The target was the transcription factor Pcc1 from a Candidatus Lokiarchaeota archaeon.

Target sequence: MSEISNYTIESRVKFNFSTSKLCNLSYNSFSPEMRDLDTKRSKTTMEKRDNSLIFTIQATDITAFRASVNDLIMFGKIIDDCMEIINNP

Starting nanobody sequence: QVQLQESGGGLVQAGGSLRLSCKASGISLRNYAVTWYRQAPGKERELVALILSEELADTVDSVKGRFTISRDNVQNTVYLEMNNLKPEDTAVYYCNARHKFRALEYWGQGTQVTVSS

Backbone model:
Amino acid sequence: MSEISNYTIESRVKFNFSTSKLCNLSYNSFSPEMRDLDTKRSKTTMEKRDNSLIFTIQATDITAFRASVNDLIMFGKIIDDCMEIINNP
Amino acid sequence: QVQLQESGGGLVQAGGSLRLSCKASGISLRNYAVTWYRQAPGKERELVALILSEELADTVDSVKGRFTISRDNVQNTVYLEMNNLKPEDTAVYYCNARHKFRALEYWGQGTQVTVSS
């Protein structure tokens, strides 16, 4: 895992899931490739707690932070679609 | 260049079947969440089916039991099997690929499905 030598921005984003099954499937889909998100200027870590995924972004500057947030938002879009399919009665 | 090419649309009688394909070039679909959307004239585009993994592939409730989404990583293609088609399934069907970990998204041009009564 790459180390950020200096950072000025830290953010935490929590995705809450309706079921533990979806949370576990999402975690397993994302977990093996988390290190591929890291750059010299931004590090993203993920942990699973209860039925939630918690992402922590640490970035050296706002431009790197924005790029990492954009990546996370796209992940969130996939999760929203998954929850729509599973929860749409 | 990255391209998603839909195919398999056409005219079919109610109760019939079609198999849509979304073939990718320039990317490997195994790294993407692939979604089928559809849009009927005068209506908003709506989600139909999504595949993220073998364990997370499903359809919206309105087509459950009739449509199935699957992926062939060797052919780099995602399929939408549509059975027992109804006139209300008439729409342009679009393939969308979103990278699991990066802000990368691609759309196909769409394929027309027309179901006659």

All structures and outcomes here were predicted by computation, and none was checked by experiment.

The first mutant carried R98E in the nanobody's CDR3 (numbering is sequential along each chain). R98 lay against target M74, K77 and I78 and, despite the nearby positive charge of K77, formed a salt bridge with D81. The change was predicted to be strongly unfavorable. No reliable binding geometry emerged, probably because glutamate replaced attraction to D81 with repulsion.

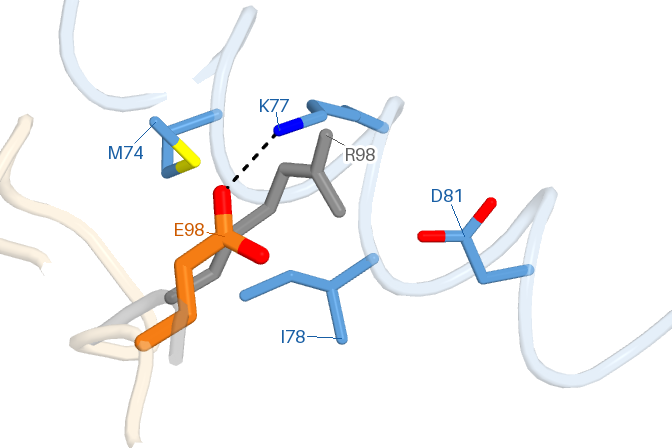
R98E beside target M74, K77, I78 and D81, with the old side chain gray, the new one orange and target residues blue. The close-ups each come from a single predicted structure, whose polar contacts are dashed; the text follows the consensus of the predictions, so the two can differ.

L50Y altered a CDR2 leucine that touched target D81, C82 and I85. Against the reference, still the starting design, it lost heavily on predicted binding. The nanobody could not be placed with confidence, suggesting too little room for the ring.

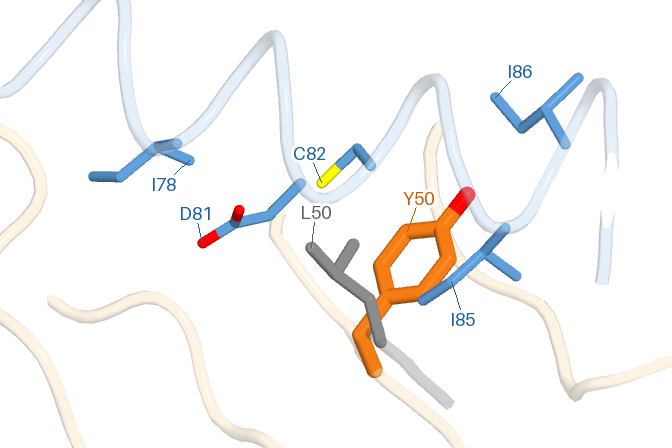
L50Y with target I78, D81, C82, I85 and I86.

E55K reversed the charge of a CDR2 residue that only grazed target L25. The computed consequence for complex formation was a loss. The mutant's placement was uncertain, which so marginal a contact did not explain.

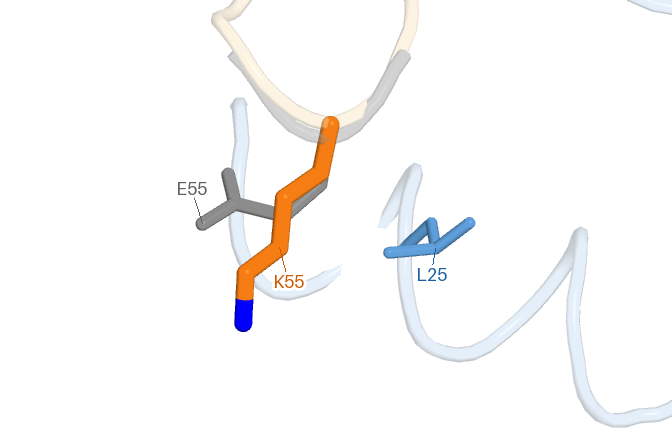
E55K beside target L25.

R98Y put a neutral ring in place of the arginine spanning target M74, K77, I78 and D81. The prediction was very unfavorable. No dependable complex was obtained, perhaps because tyrosine could not supply the salt bridge.

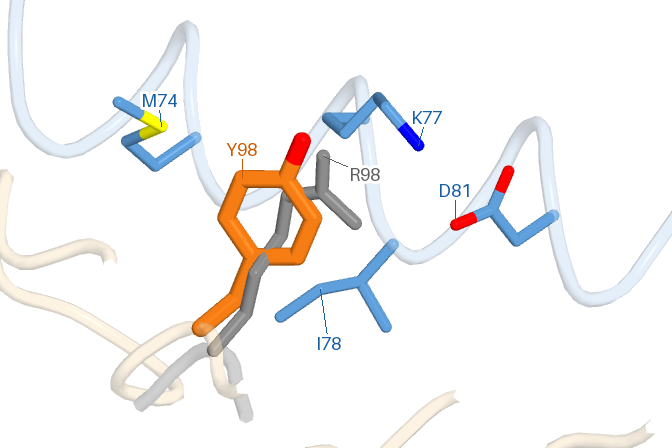
R98Y with target M74, K77, I78 and D81.

T35D changed a CDR1 threonine in light contact with target D81. It roughly tied with the reference on predicted binding and was not kept. The two carboxylates now lay close together, binder Y37 lost its hydrogen bond to D81, and binder L47 and L56 left target E84 and C82, respectively. These disturbances apparently cost little.

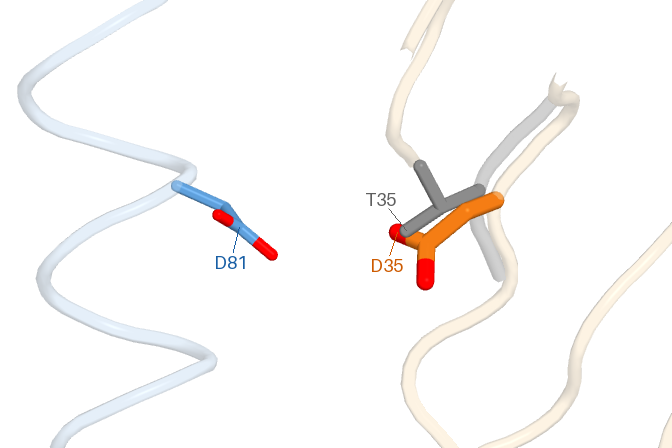
T35D beside target D81.

D58L replaced a CDR2 aspartate resting on target I85. The modelled result was a gain, and this mutant became the reference. Leucine reached target C82, I85 and I86, a nonpolar helical patch likely to suit hydrocarbon better than a charge. Binder S53 gained a hydrogen bond to target S29 and binder K100 a salt bridge to target E33, while a few contacts lapsed, including the bond from binder Y37 to target D81.

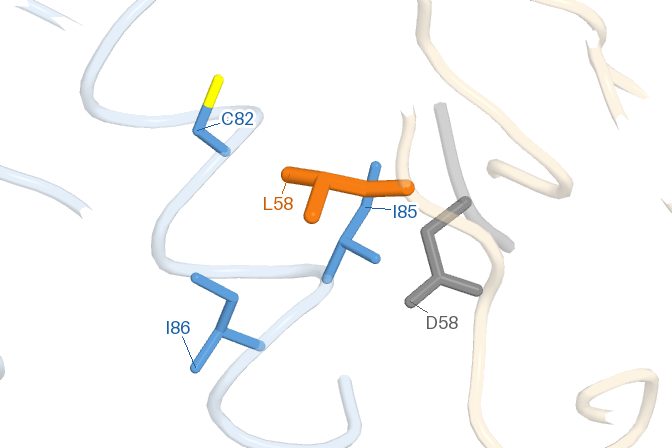
D58L with target C82, I85 and I86.

H99V changed a CDR3 histidine that brushed target I78. It was predicted to be unfavorable. Valine touched I78 just as lightly, but the new polar links of binder S53 and K100 disappeared, so the histidine may have helped position the loops.

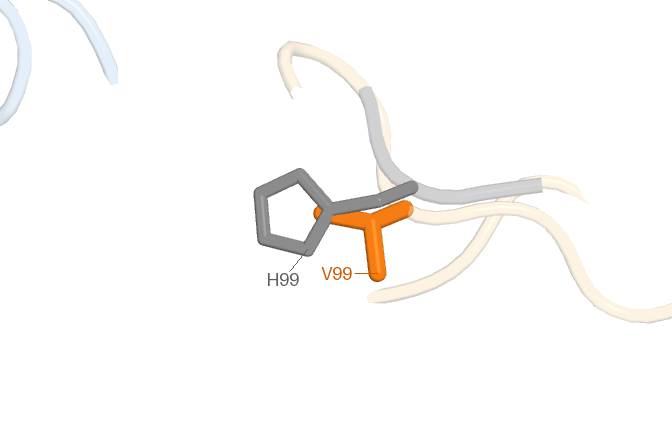
H99V, with no target residue near enough to be drawn.

L58T placed a small polar side chain where leucine covered target C82, I85 and I86. Against the reference, it was expected to bind far less well. Threonine retained only I85. A backbone hydrogen bond from binder A103 to target D71 apparently could not offset uncovering the patch.

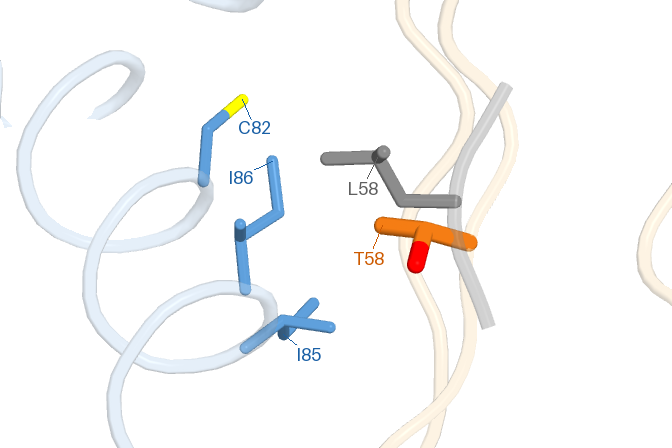
L58T with target C82, I85 and I86.

R98W replaced the arginine, which in this reference touched target K77 and I78 and paired with D81. The computed effect on complex formation was a loss. Tryptophan lay against target M74, K77 and I78, and binder E55 and K100 gained contacts. As with glutamate and tyrosine, the missing salt bridge was a plausible cause.

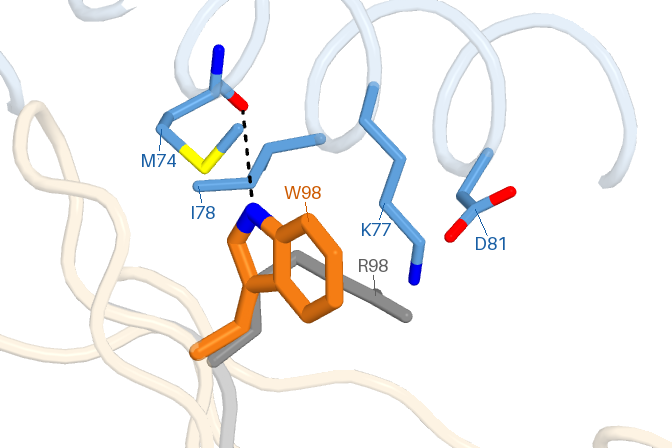
R98W with target M74, K77, I78 and D81.

L52Y enlarged a CDR2 residue that touched target S29, F30 and I78. The prediction was strongly favorable, and the mutant, now L52Y/D58L, became the reference. Tyrosine settled against target I78, I79 and C82, where its broad ring probably fitted the nonpolar surface better. Binder E55, F101 and A103 gained contacts with target L25, S29 and N70, respectively, although binder S53, L56 and K100 each lost one.

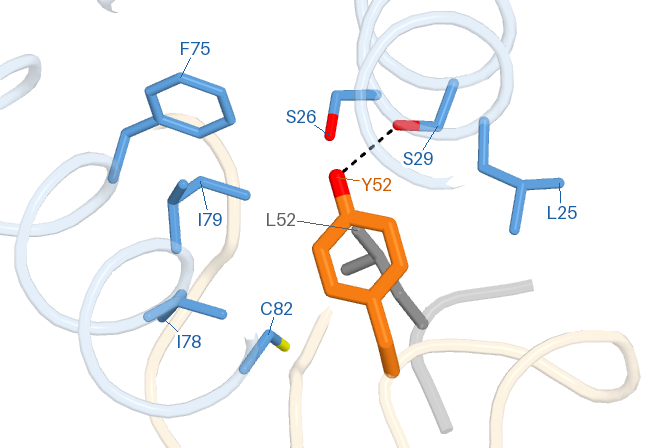
L52Y among target L25, S26, S29, F75, I78, I79 and C82.

L58I exchanged the leucine on target C82, I85 and I86 for its isomer. It lost to the reference on predicted binding. Isoleucine kept C82 and I85 but missed I86, though binder R102 gained a salt bridge with target D71. Shape seemed to matter as well as hydrophobicity, with leucine's more distant branch giving better coverage.

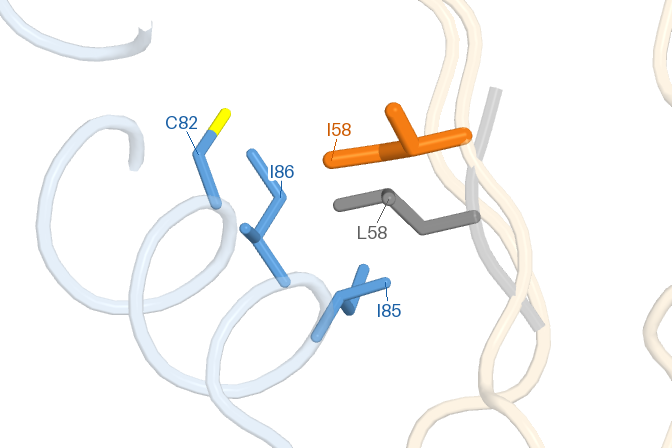
L58I with target C82, I85 and I86.

R102K altered a CDR3 arginine that hydrogen-bonded to the backbone of target D36 and leaned on L37. The modelled consequence was a loss. Lysine made neither contact and merely skimmed target D71 and M74, suggesting that the reach and hydrogen bonding of the guanidinium group mattered beyond its charge.

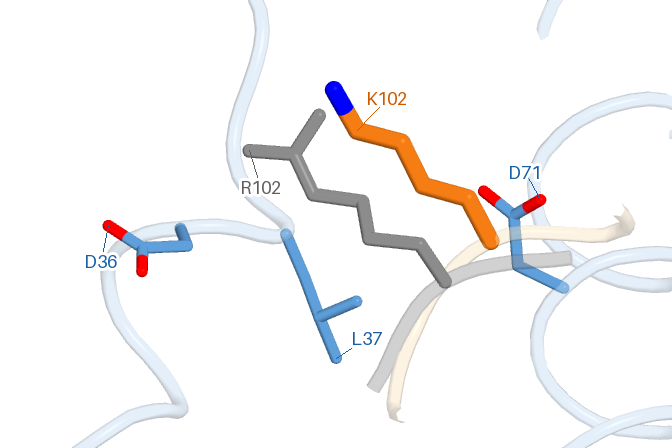
R102K with target D36, L37 and D71.

Y52M substituted a flexible chain for the ring on target I78, I79 and C82. The change was computed to be unfavorable. Methionine touched target S29, F75 and I78, and neighboring contacts rearranged. Like the original leucine, it missed I79 and C82, which may explain the result.

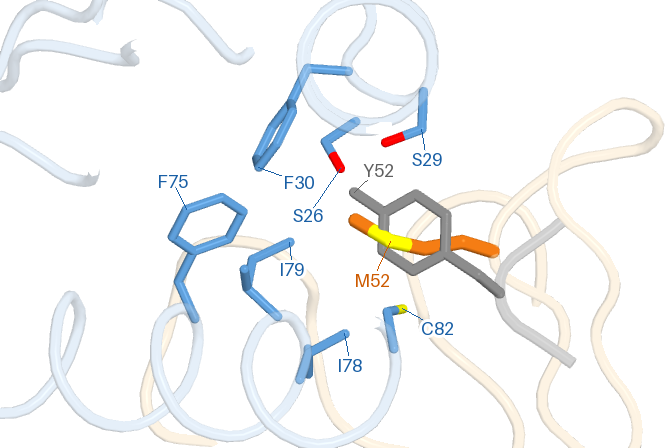
Y52M among target S26, S29, F30, F75, I78, I79 and C82.

A57P changed a CDR2 alanine with no persistent target contact. It beat the reference on predicted binding and was carried forward. Proline made no lasting contact either, but adjacent binder L56 gained one with target K21. Restricting the backbone may have steadied the residues on either side.

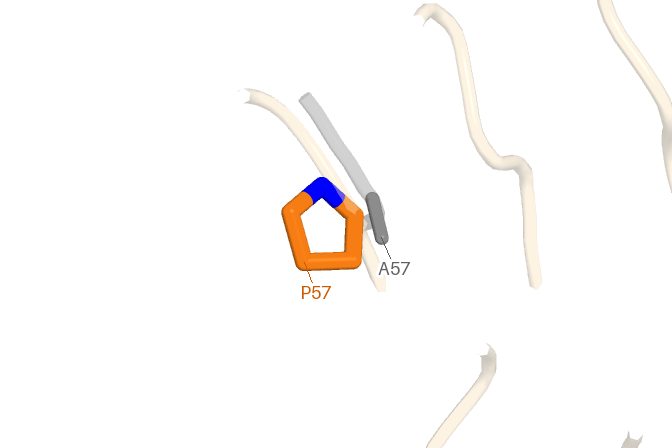
A57P, with no target residue near enough to be drawn.

K100Y replaced a CDR3 lysine that now only grazed target S29, F30, F75 and I78. For complex formation, the prediction was a loss. Tyrosine rested on F30, while binder F101 traded target S29 for L37. These contacts offered no clear explanation.

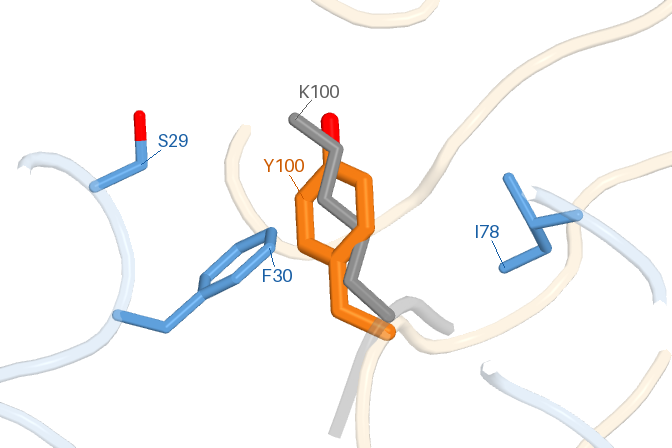
K100Y with target S29, F30 and I78.

L56D introduced a carboxylate where a CDR2 leucine lay along target K21 and L25. It was predicted to be highly unfavorable. No convincing complex resulted, probably because the short, charged aspartate could not replace nonpolar packing, even with a lysine nearby.

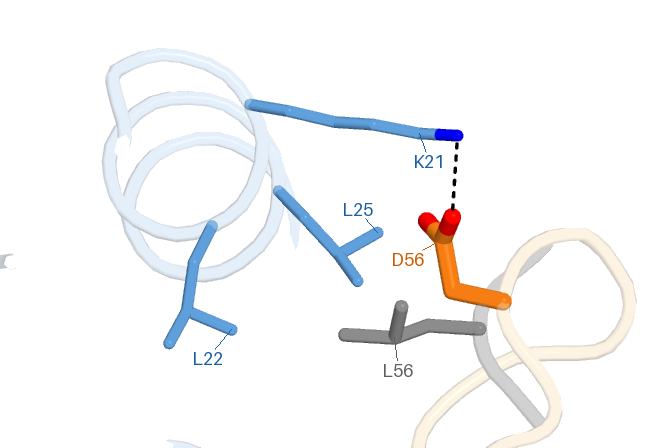
L56D with target K21, L22 and L25.

Y52R replaced a tyrosine that by now touched target L22, L25, S26, I78, I79 and C82 and hydrogen-bonded to S26. Against the reference, it lost by a wide margin on predicted binding. Its position on the target was unresolved, plausibly reflecting the cost of burying a charge among mostly nonpolar residues.

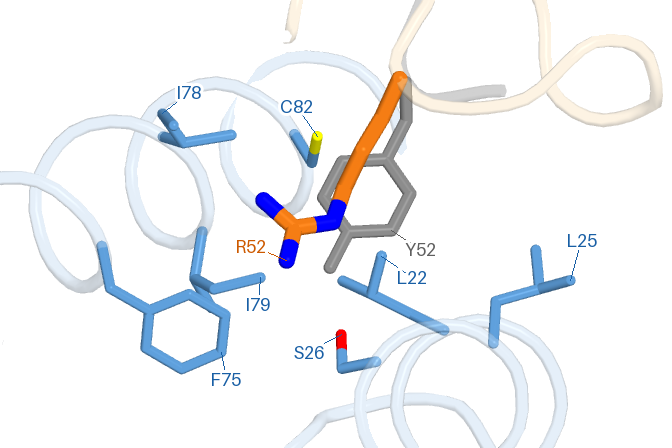
Y52R laid onto the earlier design's pose, among target L22, L25, S26, F75, I78, I79 and C82.

The best design overall was L52Y/A57P/D58L, which had a confidently modelled interface and was predicted to bind far better than the starting nanobody.

Final sequence: QVQLQESGGGLVQAGGSLRLSCKASGISLRNYAVTWYRQAPGKERELVALIYSEELPLTVDSVKGRFTISRDNVQNTVYLEMNNLKPEDTAVYYCNARHKFRALEYWGQGTQVTVSS

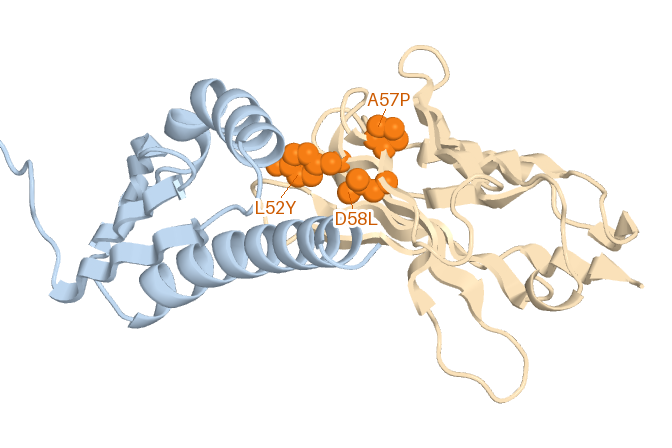
The whole final complex, with the target pale blue, the binder pale orange and the L52Y/A57P/D58L side chains as orange spheres.

The predictions favored a binder whose CDR2 covered the target's nonpolar helical surfaces with well-matched side chains. That meant tyrosine at 52, spanning from target L22 and L25 to I78, I79 and C82 and bonding to S26, and leucine at 58, covering target C82, I85 and I86. Leucine was also preferred at binder positions 50 and 56, with proline at 57 as a likely backbone support. In CDR3, the predictions favored arginine at 98 for target D81 and at 102 for the backbone of target D36.

They disfavored charge at binder positions 52, 56 and 58, tyrosine at 50, aliphatic substitutes for the ring at 52, and β-branched residues at 58. Even binder E55, H99 and K100, which had only slight contacts when changed, fared better than the replacements tried.